Q: The target is a putative acetyltransferase, possibly just one domain of it: MSHDGSAMNEAPAAPTVIRNDERNRYELKDGDELAGFAVFELSEGGRIAFTHTQIDKAFRGRGFGDIIASESLADAARRGETIVPLCPFIASYLKDHEVPGGVIDWPDESDAQESATTGESAG

The starting binder is a nanobody: QVQLVESGGGVVQAGGSLRLSCAASGSLDNILRLAWYRQAPGNVRRLVAAIIVDNGYTNYEDSVRGRFTISRDNAENTVSLQMNSLKPEDTAIYYCNVLQEQEDELGLEESWGQGTQVTVSS

Here is the predicted structure of the unmutated complex.
Amino acid sequence: MSHDGSAMNEAPAAPTVIRNDERNRYELKDGDELAGFAVFELSEGGRIAFTHTQIDKAFRGRGFGDIIASESLADAARRGETIVPLCPFIASYLKDHEVPGGVIDWPDESDAQESATTGESAG
Amino acid sequence: QVQLVESGGGVVQAGGSLRLSCAASGSLDNILRLAWYRQAPGNVRRLVAAIIVDNGYTNYEDSVRGRFTISRDNAENTVSLQMNSLKPEDTAIYYCNVLQEQEDELGLEESWGQGTQVTVSS
């Protein structure tokens, strides 16, 4: 019986993703440690706007960004929420991945005519 | 340690327009989002409009969509709010807001301006 889960249980446990409505964020935890979060704002009409995603520097390079994106978007879709991907990471993820059952409301960009060519990027 | 300086508030008749401006200075690294909030008397402060720095995406409160436009001047680190077709319910103190990533730890930091009054009279 070496092919079942007991031999595979030596692998590190997968991180968990949990929605925290009091803090308006999805939290990714590796064991007991908070490894990252995806911040959202709820609005009328069942909309969830993802504004920022952050993975702790100590946890980067382990695919956690994709995990929090996939699991948070799937959870929002299961809740029937319309996803507004303001966050650059979530927006980029959605260009390469579908969310089954998800409704995506892509935001508009700001008017680029106020970007002057006289200034170099400040930072 | 971001300093925010708001301008452009005032008194205007219903149907009129105003343009708010906010100049950000100081420690401007890792800015994620620039936003305008407003607070009417007896109410909580609420988001009016936001712009995400990296991709230029915008978000608006439903009551202002199509009337207000947020924009950013990347060269001057200013954010503006063009307010058209103003209504008495737009009367509030408007606050500029900057959201940044903390450099040394997981977390976010918010900075706020002092606010500018907008009053829309009939």

How does it sit?

A: Structures and outcomes here are all computed, so experiments could disagree. Numbering runs sequentially along each chain, without an antibody scheme.

In CDR3, L106 rests against target L34, G36, F37, Q54 and D56, and the G107 backbone hydrogen-bonds to target Q54. Binder L32, E101 and L108 gather around target H52, while R33 forms a salt bridge with target E41. CDR2 covers target L86 and P88 and makes backbone hydrogen bonds to target D108 and S110. This design is the first baseline.

Q: Can I order G56N with Y57K without losing binding?

A: No, predicted binding drops sharply. G56 bonds to the target S110 backbone, and Y57 lies against target L86, W106, P107 and E109. The mutant cannot be placed reliably, perhaps because it trades glycine's flexibility and an aromatic ring for polar side chains.

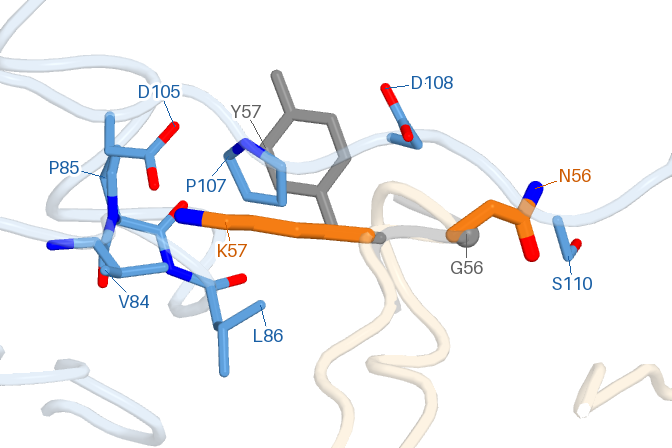
G56N and Y57K are overlaid on the earlier pose, old side chains gray and new orange, with target residues including L86, P107 and S110 in blue. These views use one predicted model apiece and draw its polar contacts as dashes; only those that persist from model to model count as bonds in the text.

Q: Could G56R with L106Y boost binding?

A: No, a large loss is predicted, and no dependable pose emerges. Added bulk might crowd the backbone bond to target S110 or the leucine's site beside target F37, but the effects cannot be separated.

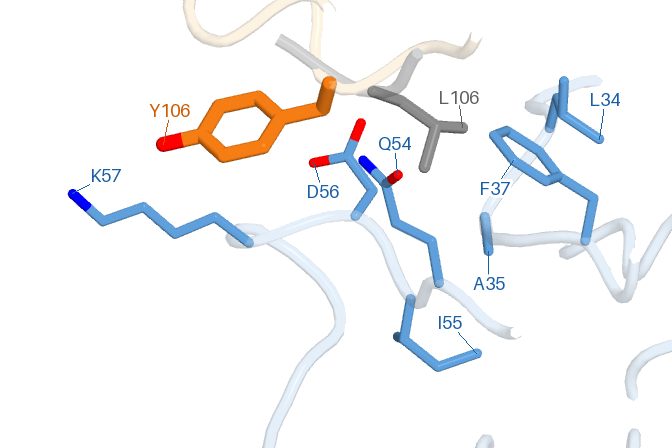
L106Y is shown with target L34, F37 and Q54.

Q: Are N55Y, Y57W and L106I worth making?

A: Probably not; binding is predicted to fall steeply. The amide of N55, which bonds to the target L86 backbone, is removed, and two packing residues change shape. The resulting pose is too uncertain to single out a cause.

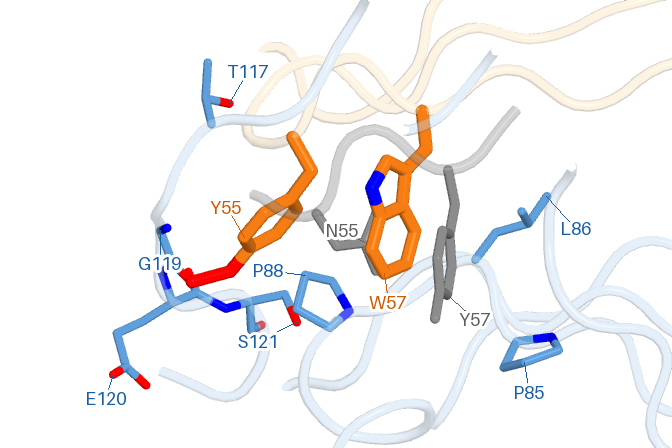
N55Y and Y57W appear with target P85, L86 and P88.

Q: Can I safely combine N55Y and G56S?

A: No, modelled binding drops. The pose moves: Y55 meets target P88, S56 only grazes target G119, and both original hydrogen bonds disappear. Binder I52 and D54 also leave target P88, so the new ring apparently replaces less than is lost.

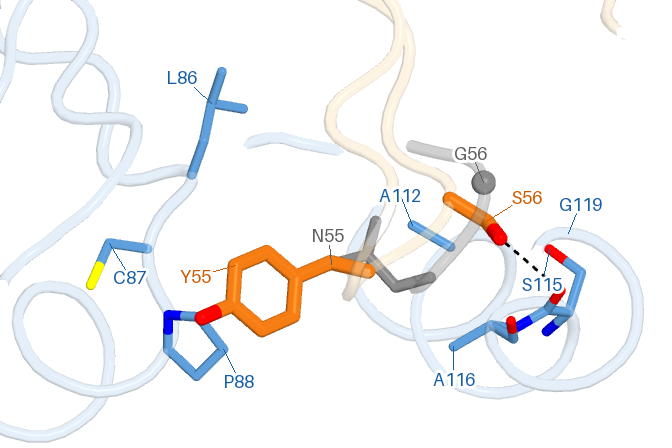
N55Y and G56S appear with target L86, P88 and G119, the old binder overlaid on the new pose.

Q: Could L32H, E105K and G107Q strengthen binding?

A: No, predicted binding is much weaker. In the baseline, L32 touches target H52, while E105 brushes target Q54 and G107 bonds to it. Glutamine might disturb that backbone geometry, but there is no trustworthy pose to check.

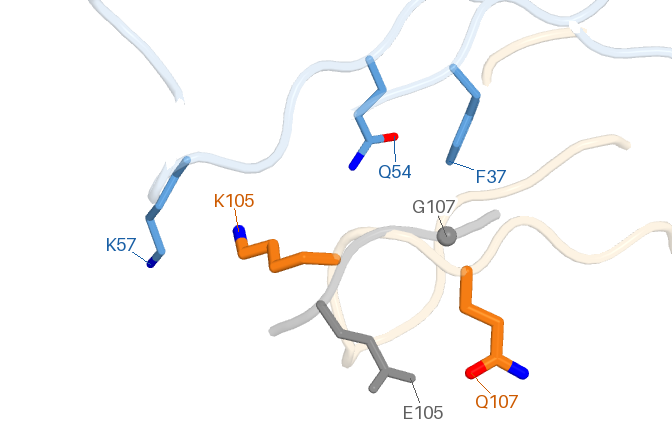
E105K and G107Q are shown with target F37, Q54 and K57.

Q: What about G56P with G107I? Worth it?

A: Probably not; a steep fall is predicted, with the placement unresolved. These glycines make backbone bonds to target S110 and Q54, respectively. Proline lacks an amide hydrogen and branched isoleucine restricts the backbone, so either could interfere.

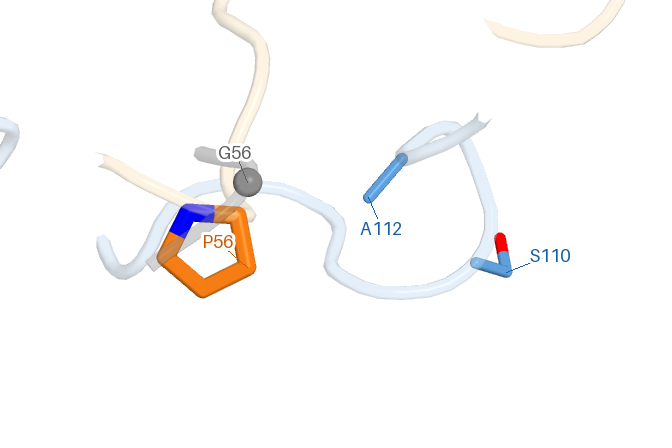
G56P appears with target S110 and A112.

Q: Can I make D54G, N55G and L106I and keep binding?

A: No, expect a large drop. The glycines remove side chains that meet target P88 and L86, and isoleucine changes the branching beside target F37. Both patches may suffer, though the mutant has no convincing pose.

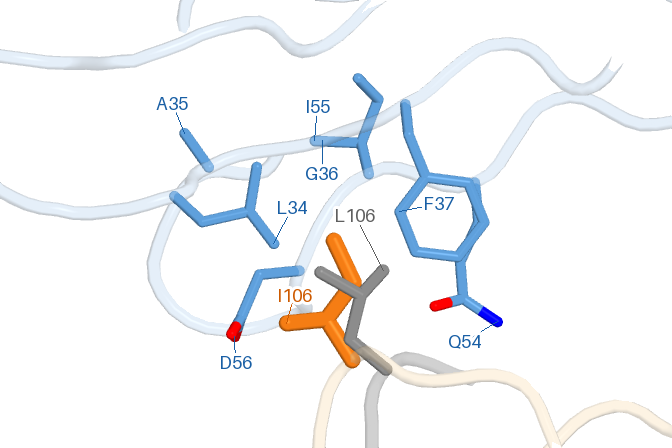
L106I is shown with target L34, F37 and Q54.

Q: Could L32A with E101Q improve affinity?

A: No, predicted affinity falls. Q101 keeps the contacts with target H52 and Q54, but A32 hardly reaches that histidine. Binder I52 also loses target P88, and Y57 loses target W106. Thinner packing is a plausible cause.

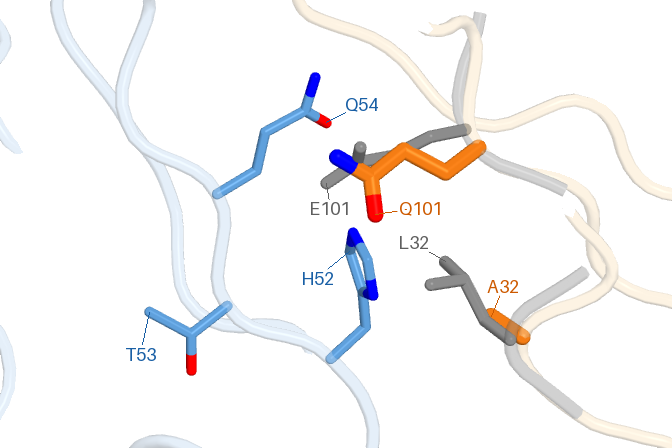
L32A and E101Q appear with target H52, T53 and Q54.

Q: Is the combination of G56S, E103F and E105K worthwhile?

A: Probably not; binding is predicted to fall. K105 gains a backbone bond to target Q54, and position 103 still has no lasting contact. However, the binder shifts, position 56 loses target S110, and CDR2 packing loosens, which may outweigh that gain.

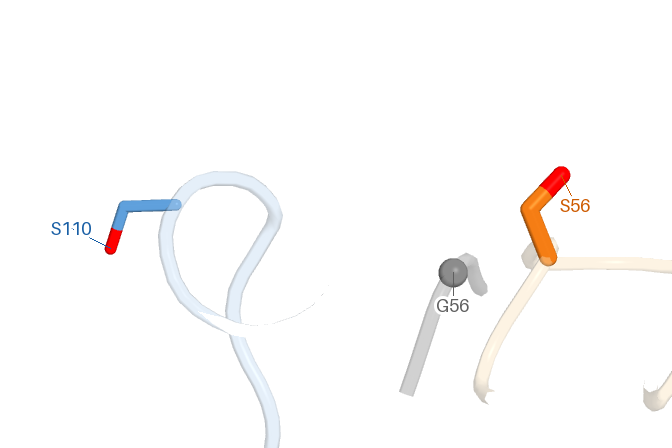
G56S is shown with target S110.

Q: Can I order L32K with L106D without worry?

A: No, computed binding drops heavily, and no reliable pose remains. The leucines against target H52 and the patch around target F37 both become charged. Burying charge is costly, and aspartate might also repel target D56.

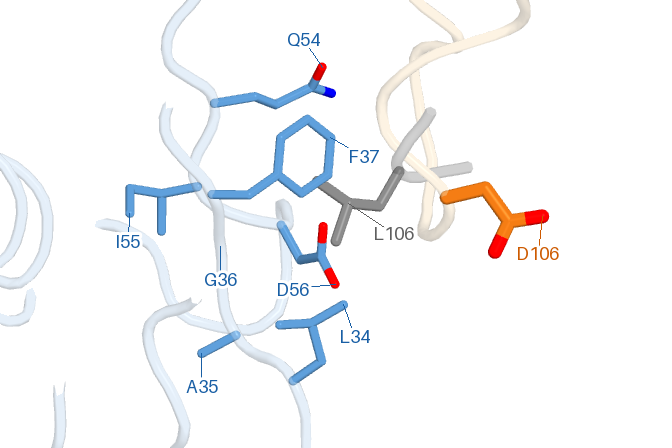
L106D appears with target L34, F37 and D56.

Q: Could L99T with L106F boost binding?

A: Yes, a large gain is predicted, and this becomes the baseline. F106 keeps the leucine's partners and adds target A35 and I55, although binder Y57 loses target W106. The broad, nonpolar ring plausibly covers these strands better. Position 99 makes no steady contact either way, but its contribution cannot be excluded.

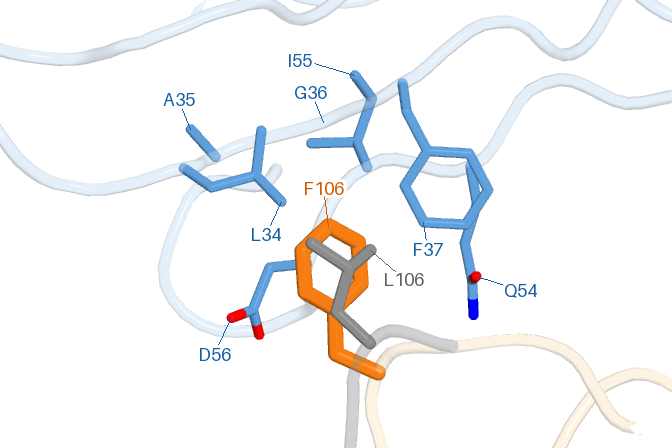
L106F is shown with target A35, F37 and I55.

Q: On that baseline, is Y57W with E105K worth it?

A: Probably not; a large decline is predicted. In a shifted pose, W57 keeps target L86 and P107 but exchanges target E109 for P85 and A91. Position 105 loses its faint touch on target Q54. The larger ring may seat CDR2 less well.

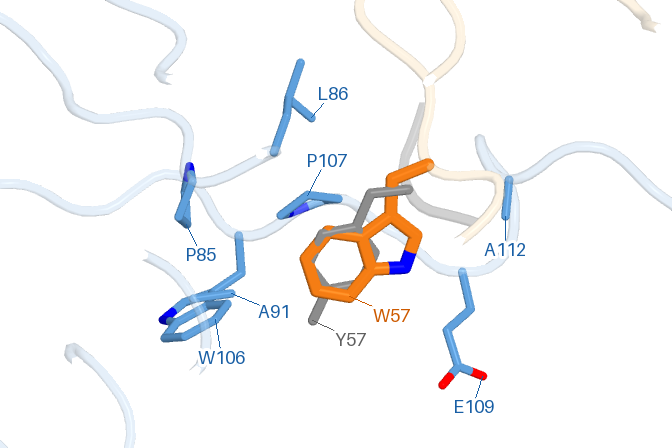
Y57W appears with target P85, L86, A91 and P107.

Q: Can I add D29F and N55Y without losing binding?

A: No, predicted binding falls sharply. Position 29 stays off the interface, while Y55 swaps the bond to target L86 for packing against target C87 and P88. The binder moves, breaking a hydrogen bond between its Y37 and target E41. Those lost bonds may contribute.

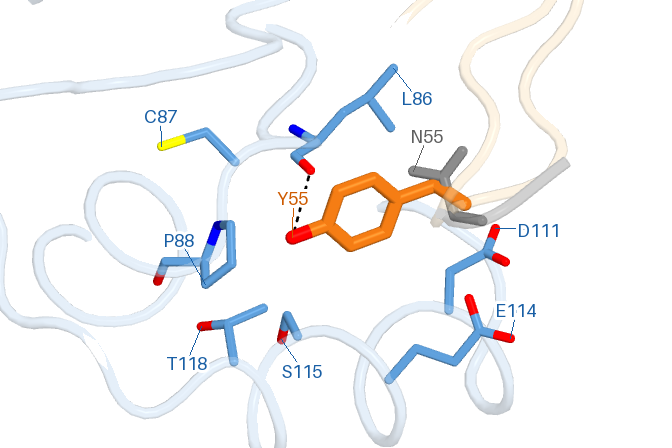
N55Y appears with target L86, C87 and P88, the old binder overlaid on the new pose.

Q: Could L28T, N55Y and Y57W tighten binding?

A: No, modelled binding is far weaker. Position 28 has no stable contact before or after. Both new rings reach target P88, which binder I52 and D54 lose, and the N55 hydrogen bond goes. The rings may simply displace useful contacts.

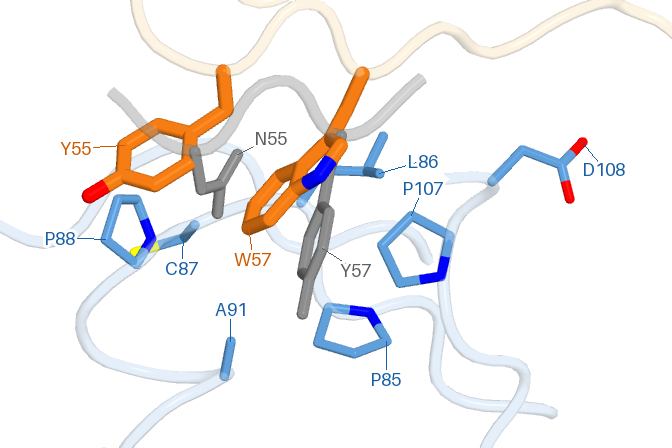
N55Y and Y57W are shown with target L86, P88 and P107.

Q: Is N55Q with G56W worth a try?

A: Not for binding; little change is expected, so the baseline stays. Both original hydrogen bonds go, with Q55 resting on target L86 and W56 finding no steady partner. The pose shifts, bringing I52 to target T51 and Y57 to target S43 and A49, which may compensate.

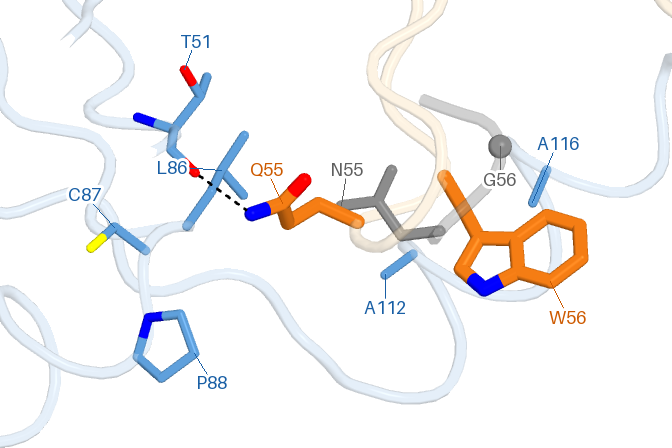
N55Q and G56W appear with target T51, L86 and P88, the old binder overlaid on the new pose.

Q: Can I safely introduce Y57T, N59Q and E101I?

A: No, a major loss is predicted, without a credible pose. Y57 and N59 both touch target L86 in the baseline, where E101 hydrogen-bonds to target Q54. Threonine offers less surface and isoleucine cannot make that bond, so either could matter.

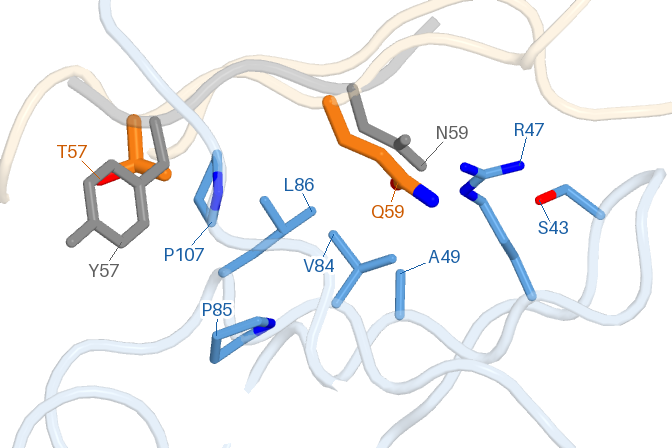
Y57T and N59Q are shown with target S43, L86 and P107.

Q: Could D29F, N55Y and D104G boost binding?

A: Yes, a gain is predicted, making this the baseline. Y55 packs against target L86 instead of bonding to it. As the pose shifts, I52 moves from target P88 to T51, and Y57 bonds to target S43 and touches A49 there.

D104G alone separates this from the much poorer D29F and N55Y mutant, yet neither position 104 nor 29 contacts the target steadily. Loop flexibility or the removed charge might help; direct contacts do not explain it.

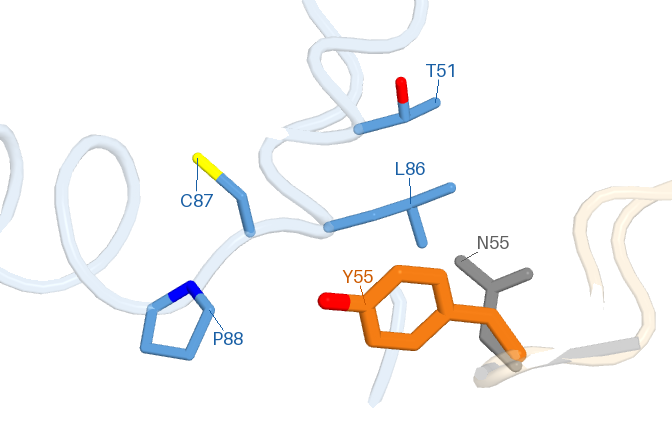
N55Y appears with target T51, L86 and P88, the old binder overlaid on the new pose.

Q: Which design comes out best overall?

A: The one carrying D29F, N55Y, L99T, D104G and L106F: QVQLVESGGGVVQAGGSLRLSCAASGSLFNILRLAWYRQAPGNVRRLVAAIIVDYGYTNYEDSVRGRFTISRDNAENTVSLQMNSLKPEDTAIYYCNVTQEQEGEFGLEESWGQGTQVTVSS

Its predicted binding is far better than the starting design's, and its interface is modelled with confidence.

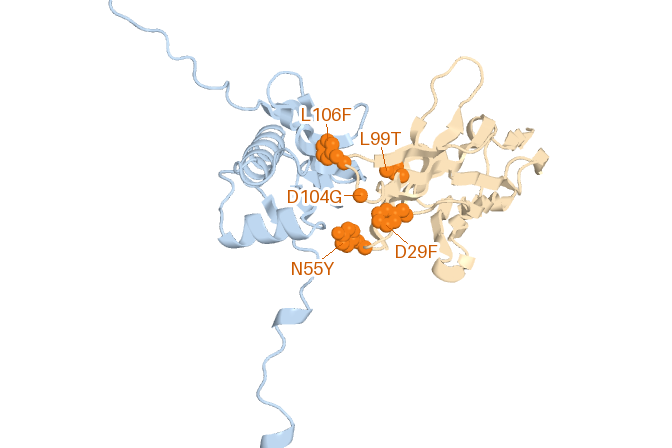
The final complex shows the target in pale blue, the binder in pale orange and the substituted side chains as orange spheres.

Q: So what does this target want from a binder?

A: The predictions favor a nonpolar ring at binder position 106, covering target L34 to F37 and Q54 to D56. Beside it, glycine 107 offers its backbone to target Q54, and leucine 108 meets target F37. Binder L32 and E101 flank target H52.

In CDR2, they favor I52 against target T51 and tyrosine at 57, whose chemistry suits both packing on target A49 and L86 and bonding to target S43. Tyrosine at 55 features in a gain only alongside D104G. The target's acidic residues take polar or positive partners: binder R33 and N59 for E41, and binder R65 for E44.

The predictions disfavor mutants that replace binder L32, Y57 or G107, or put aspartate, isoleucine or tyrosine at 106, and those replacing G56 at best break even. These substitutions all come in combinations, so each warning is tentative for a single residue.